Side-chain substitutions in a minibinder against a PF04343 family protein

The binder covers a surface of the target, a PF04343 family protein from Actinomycetota, where a loop rich in arginine and hydrophobic residues lies beside short helices bearing basic residues and histidines. The binder is a helical protein of 93 residues. All structures and effects on binding are computed, not measured.

Target sequence: MLKRVYEDPSPDDGYRVLVDRLWPRGVRKDELDYDEWAKDVAPSADLRRAWHHGEITDSAFRQEYAAQLDGNPSVAALAERARRGRVTLLFAAKDTARSHAHVLKAAIEASGATTAV

Starting binder: MSPEELARRVEELLAELRRGVERGASKAERLRLFRRAMRVLARLGVRDEEPGDYYYDEAWERVQEYAELIGDEDNALNAVAEMMREEEEEAAQ

Structure prediction before any mutation:
């Protein structure tokens, strides 16, 4: 499940994981309801900058980010948690459709679809 | 003024801070410089709408690196958030 970090928490969210590399703008640490800050599943700083500077297309960004997630132990750990209950990925970006969280969600689902990691 | 100029100012303050550390600057002087850098970062965070958020993100990354180095990341996150709220309140008068 995907949710912007600024949306109200729900009891149905389960395990709440912040998946941005950088802490959300304007949010105190004690005000965000989250269980884990998984910085290492976010796009690398270089990839994020190239995408924001328009140096690569959205498609190229998604491809490269998916490659960065391939074999990532933290992705496997999130997939294991998702087998036991709901995991909600929290992100700050206003444009939900363009958020890197969609690529991450697909990677977690692909890892969970493969039997015992 | 501009997001790019504010981001450059954050970098300059952090460079000054690092040089002070090398010369054995006091904890109080280091903290004053760090707070100043965080204030400029907060001002950038209120203003950085073009192009998107990445001027703020790049400057924040440098501040976050220093905060992690000194074991003070949580306090830095909270301070910048509070400073941004103060900047927004002034702008909304």
């Amino acid at each position: 499940m995907l949710k912007r970090v600024y949306e109200d928490p729900s009891p149905d969210d389960g395990y709440r994981v912040l998946v941005d590399r950088l802490w959300p703008r304007g949010v105190r640490k004690d005000e965000l309801d989250y269980d884990e800050w998984a910085k290492d599943v976010a796009p690398s700083a270089d990839l994020r900058r190239a995408w924001h500077h328009g140096e690569i297309t959205d498609s190229a960004f998604r491809q490269e980010y998916a490659a960065q997630l391939d074999g990532n132990p933290s992705v496997a750990a999130l997939a294991e948690r998702a087998r036991r209950g709901r995991v909600t990925l929290l992100f700050a970006a206003k444009d939900t459709a363009r958020s890197h969280a969609h690529v991450l969600k697909a990677a977690i689902e692909a890892s969970g679809a493969t039997t015992a990691v | 003024m501009s997001p790019e100029e504010l981001a450059r100012r954050v970098e300059e303050l952090l460079a000054e801070l690092r040089r002070g550390v090398e010369r054995g600057a006091s904890k109080a002087e280091r903290l004053r410089l760090f707070r100043r850098a965080m204030r400029v970062l907060a001002r950038l965070g209120v203003r950085d709408e073009e192009p998107g958020d990445y001027y703020y993100d790049e400057a924040w990354e440098r501040v976050q690196e220093y905060a992690e180095l000194i074991g003070d990341e949580d306090n830095a996150l909270n301070a910048v958030a509070e400073m941004m709220r103060e900047e927004e309140e002034e702008a909304a008068q």

Each mutant is built on, and compared with, the best design so far, called the baseline.

The first mutant combines E61D and L77I. Binder Glu61 in helix 3 contacts target Leu22, Arg48 and Arg49, while Leu77 in helix 4 rests on target Trp23 and Trp37. The predicted result is improved binding, and both substitutions enter the baseline. Asp61 keeps the same partners, and Ile77 also reaches target Lys29, perhaps because its branched shape fits better.

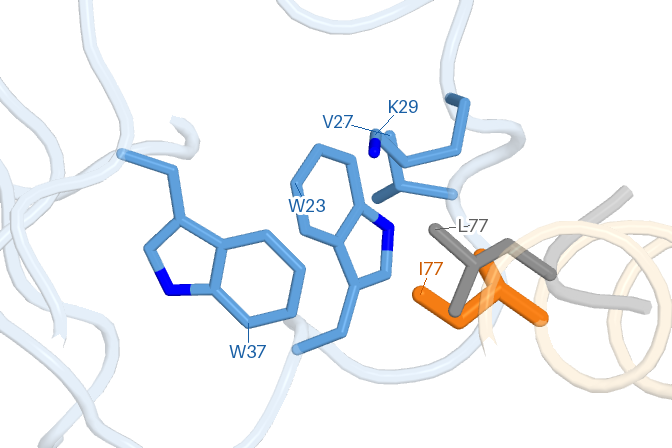
L77I beside target Trp23, Val27, Lys29 and Trp37, with the old side chain gray, the new one orange and target residues blue. Throughout, dashed lines are the polar contacts of just the one model drawn; the text follows the consensus of the predictions, so the two can differ.

G45P replaces a helix 2 glycine whose backbone hydrogen-bonds to target Arg25. In silico, affinity is on par with the baseline, which is retained. Both this bond and one from the backbone of binder Asp48 to the same arginine disappear, suggesting that they are dispensable.

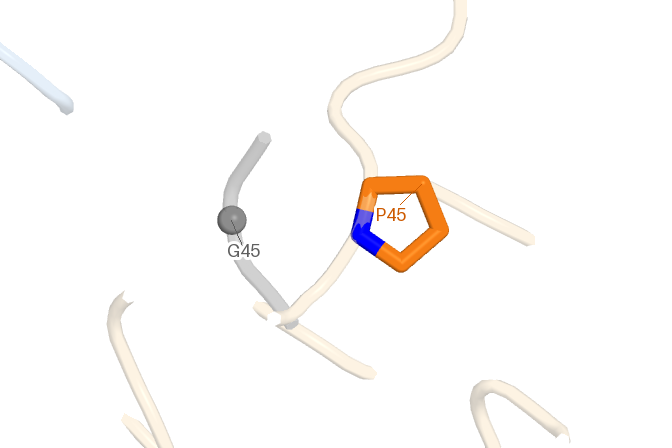
G45P, with the old binder overlaid on the new pose.

Y56T and N78D alter binder Tyr56, which lies against target Arg25, and Asn78, which contacts target Arg28 and hydrogen-bonds to the Lys29 backbone. The pair is expected to weaken binding greatly and is dropped. No reliable bound arrangement emerges. Losing the aromatic ring or the amide's hydrogen-bond donor could be responsible.

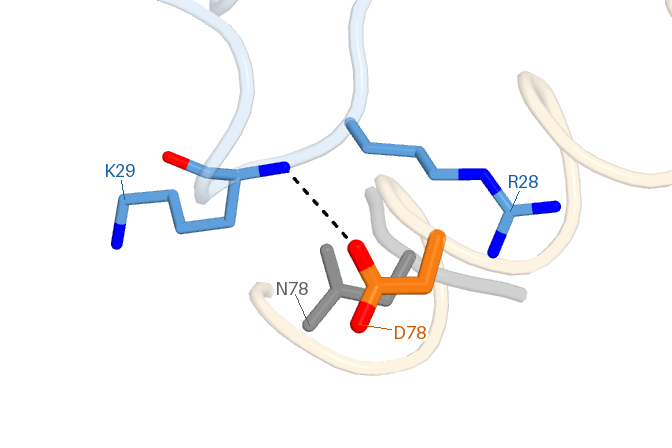
N78D with target Arg28 and Lys29.

D61E restores glutamate where binder Asp61 meets target Leu22, Arg48 and Arg49. The modelled binder grips the target about as well as before, and Asp61 stays. Either acid forms the salt bridges, which points to L77I as the source of the earlier gain.

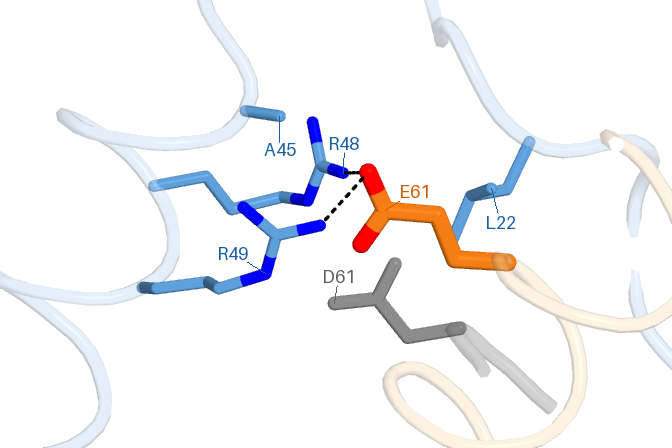
D61E with target Leu22, Ala45, Arg48 and Arg49.

E65Y changes a helix 3 glutamate with no persistent target contact. Computed affinity holds steady, and the baseline stands. The tyrosine also finds no lasting partner, and a new salt bridge from binder Asp57 to target Arg25 brings no evident benefit.

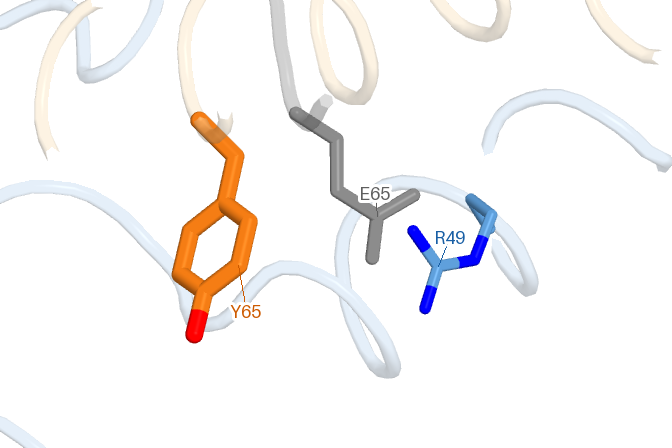
E65Y near target Arg49.

E65W revisits that position alongside E82D, which shortens a helix 4 acid paired with target Arg28. The mutant is predicted to bind about as well as the baseline and is not kept. Binder Trp65 stays unengaged while Asp82 preserves the salt bridge, so acid length seems unimportant here.

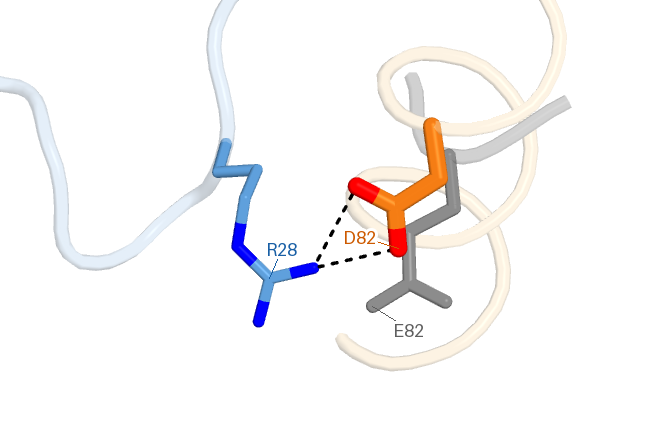
E82D with target Arg28.

R62L and E73Q replace binder Arg62, which lacks a stable target contact, and Glu73, which lies on target Trp37 and pairs with Lys39. Predicted binding is unaffected, and neither is adopted. Leu62 remains free, and Gln73 keeps the packing without the salt bridge, implying that this charge is optional.

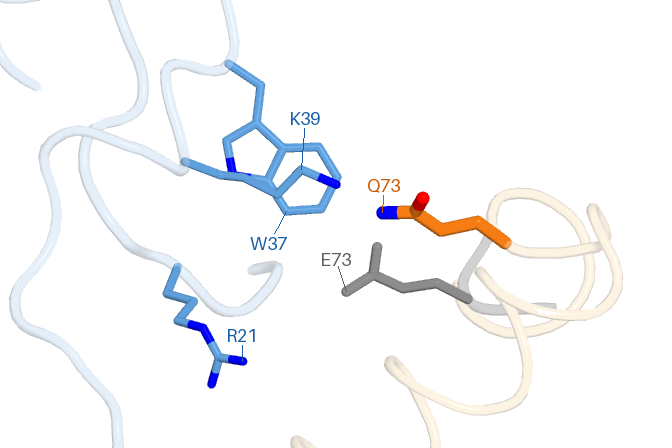
E73Q with target Arg21, Trp37 and Lys39.

I77Q puts an amide where binder Ile77 nestles against target Trp23, Lys29 and Trp37. Affinity declines in silico, so isoleucine stays. Glutamine still meets the tryptophans but loses Lys29, and binder Glu73 slips off target Trp37. A polar group probably suits this hydrophobic patch poorly.

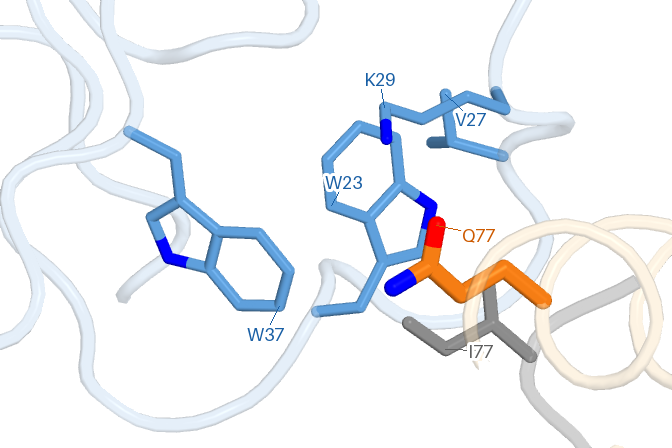
I77Q with target Trp23, Val27, Lys29 and Trp37.

I77L returns leucine to that patch, while M84Q replaces a helix 4 methionine lying on target Arg25 and Gly26. Together they are expected to weaken binding and are set aside. Binder Leu77 retains isoleucine's partners, including target Lys29, so that contact alone cannot explain a preference for isoleucine. Gln84 trades packing for a hydrogen bond to the target's Gly26 backbone. Either substitution may contribute.

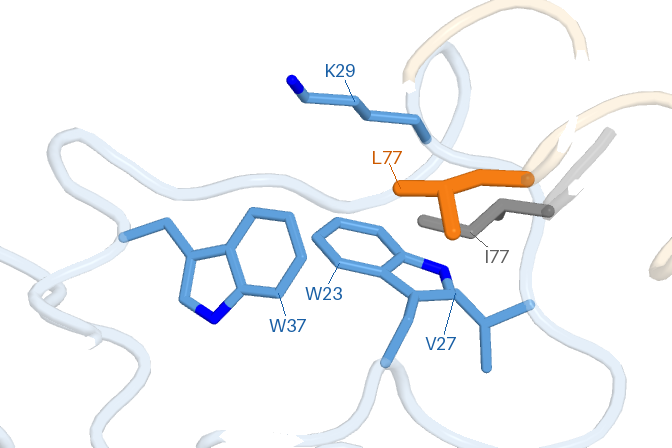
I77L with target Trp23, Val27, Lys29 and Trp37.

A81K lengthens a helix 4 alanine that sits against target Gly26 and Arg28. The modelled grip worsens, and the baseline is retained. Lysine hydrogen-bonds to the target's Gly26 backbone, but the salt bridges from binder Glu82 to target Arg28 and binder Arg85 to target Glu31 vanish. A long cation beside arginine likely disturbs these neighbors.

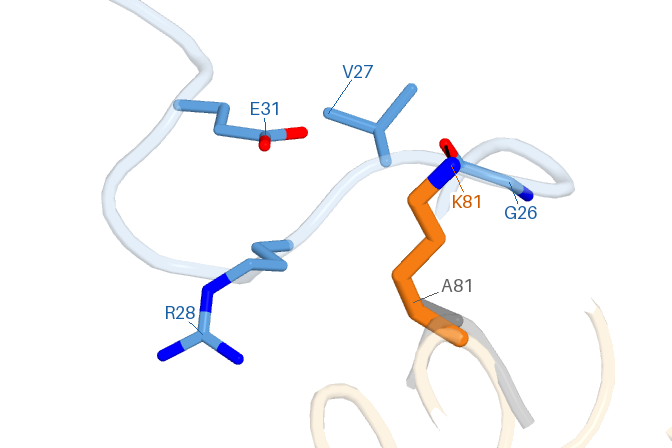
A81K with target Gly26, Val27, Arg28 and Glu31.

Y56L and E58Q alter helix 3, where binder Tyr56 contacts target Arg25 and Glu58 hydrogen-bonds to target His53. Computed affinity falls, and the pair is discarded. Leu56 still meets the arginine, but Gln58 only grazes the histidine, and binder Gly45 and Asp48 lose their backbone bonds. The missing ring or the weakened histidine contact could account for the decline.

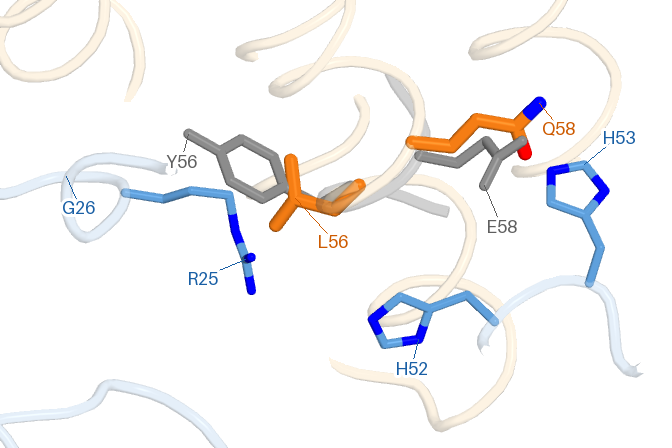
Y56L and E58Q with target Arg25, Gly26, His52 and His53.

R62M and E82S change the unengaged binder Arg62 and the acid paired with target Arg28. Predicted binding ends up much as before, leaving the baseline in place. Met62 makes no lasting contact, while Ser82 hydrogen-bonds to the arginine, apparently an adequate replacement for the salt bridge.

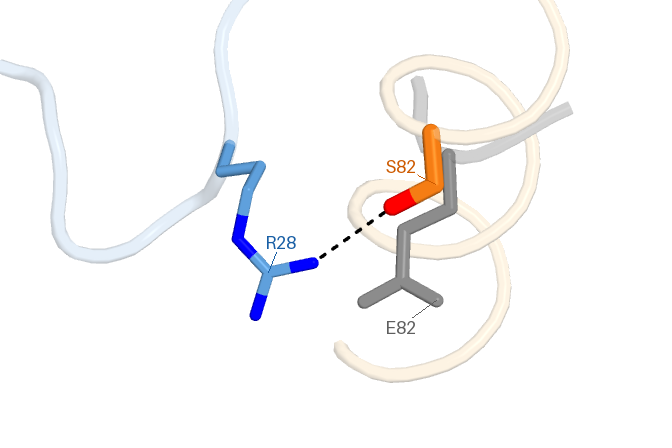
E82S with target Arg28.

E50D and E68Y affect binder Glu50, a loop residue paired with target Lys94, and Glu68 in helix 3, paired with target Lys39. The calculation leaves binding essentially unchanged, and neither is kept. Asp50 loses its partner, Tyr68 merely brushes the lysine, and binder Asp61 releases target Arg48. These salt bridges seem to add little.

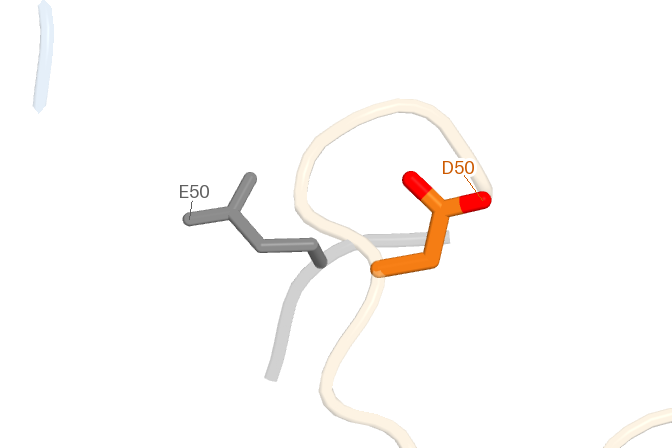
E50D, with the old binder overlaid on the new pose.

Y56F removes the hydroxyl from the ring against target Arg25, and D61E again lengthens the acid facing target Arg48 and Arg49. In silico, affinity matches the baseline, which stands. Both residues keep their partners. The hydroxyl appears unnecessary, consistent with the ring being the useful part.

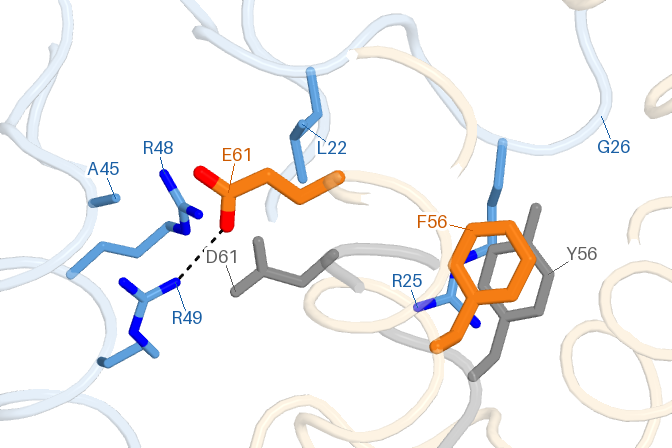
D61E and Y56F with target Leu22, Arg25, Gly26, Arg48 and Arg49.

A81T modifies the binder alanine against target Gly26 and Arg28. It is expected to strengthen binding and joins the baseline. Threonine keeps those contacts, packs against target Val27 and hydrogen-bonds to its backbone. Unlike lysine, it is probably compact enough to engage the loop without disrupting nearby salt bridges.

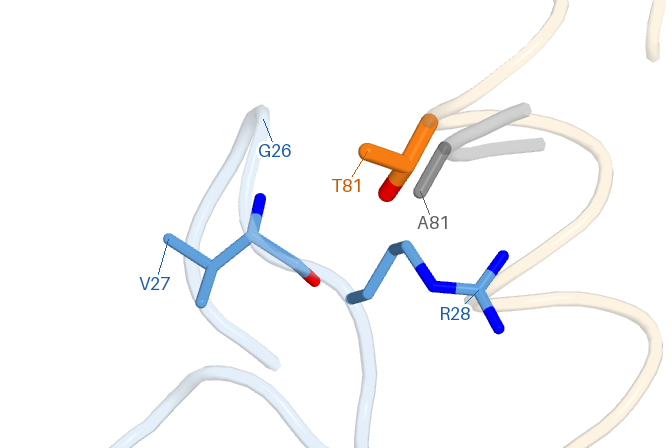
A81T with target Gly26, Val27 and Arg28.

P3V and D57Y replace binder Pro3 in helix 1, which has no lasting target contact, and Asp57 in helix 3, which only skims target Leu22. The modelled binder grips the target far better, and both are carried forward. Val3 remains unengaged, whereas Tyr57 lies against target Leu22 and Arg25 and hydrogen-bonds to the latter's backbone. The tyrosine is the likelier cause, although neither substitution is tested alone.

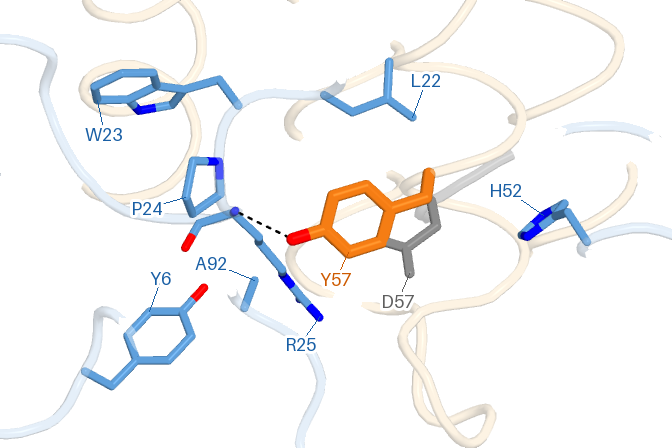
D57Y with target Tyr6, Leu22, Trp23, Pro24, Arg25, His52 and Ala92.

This mutant is the best design overall, carrying P3V, D57Y, E61D, L77I and A81T. It is predicted to bind far better than the starting binder, with a confidently modelled interface.

Final binder: MSVEELARRVEELLAELRRGVERGASKAERLRLFRRAMRVLARLGVRDEEPGDYYYYEAWDRVQEYAELIGDEDNAINAVTEMMREEEEEAAQ

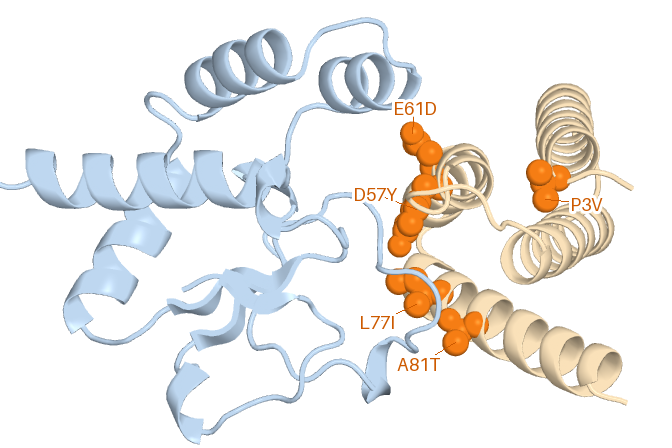
The final complex, with the target pale blue, the binder pale orange and side chains that differ from the start as orange spheres.

The predictions favor close packing and backbone hydrogen bonds along the target's Leu22 to Lys29 stretch. On the binder, that means tyrosine at 57 against target Leu22 and Arg25, a hydrophobic residue at 77, preferably isoleucine, against target Trp23 and Trp37, and a compact threonine at 81 bonding to the target's Val27 backbone. Evidence from paired substitutions more tentatively supports an aromatic ring at binder position 56 and keeping Glu58, Asn78 and Met84. Either acid serves at 61, while individual salt bridges from 50, 68, 73 and 82 appear replaceable. The predictions disfavor glutamine at 77, lysine at 81 and, most strongly, Y56T combined with N78D.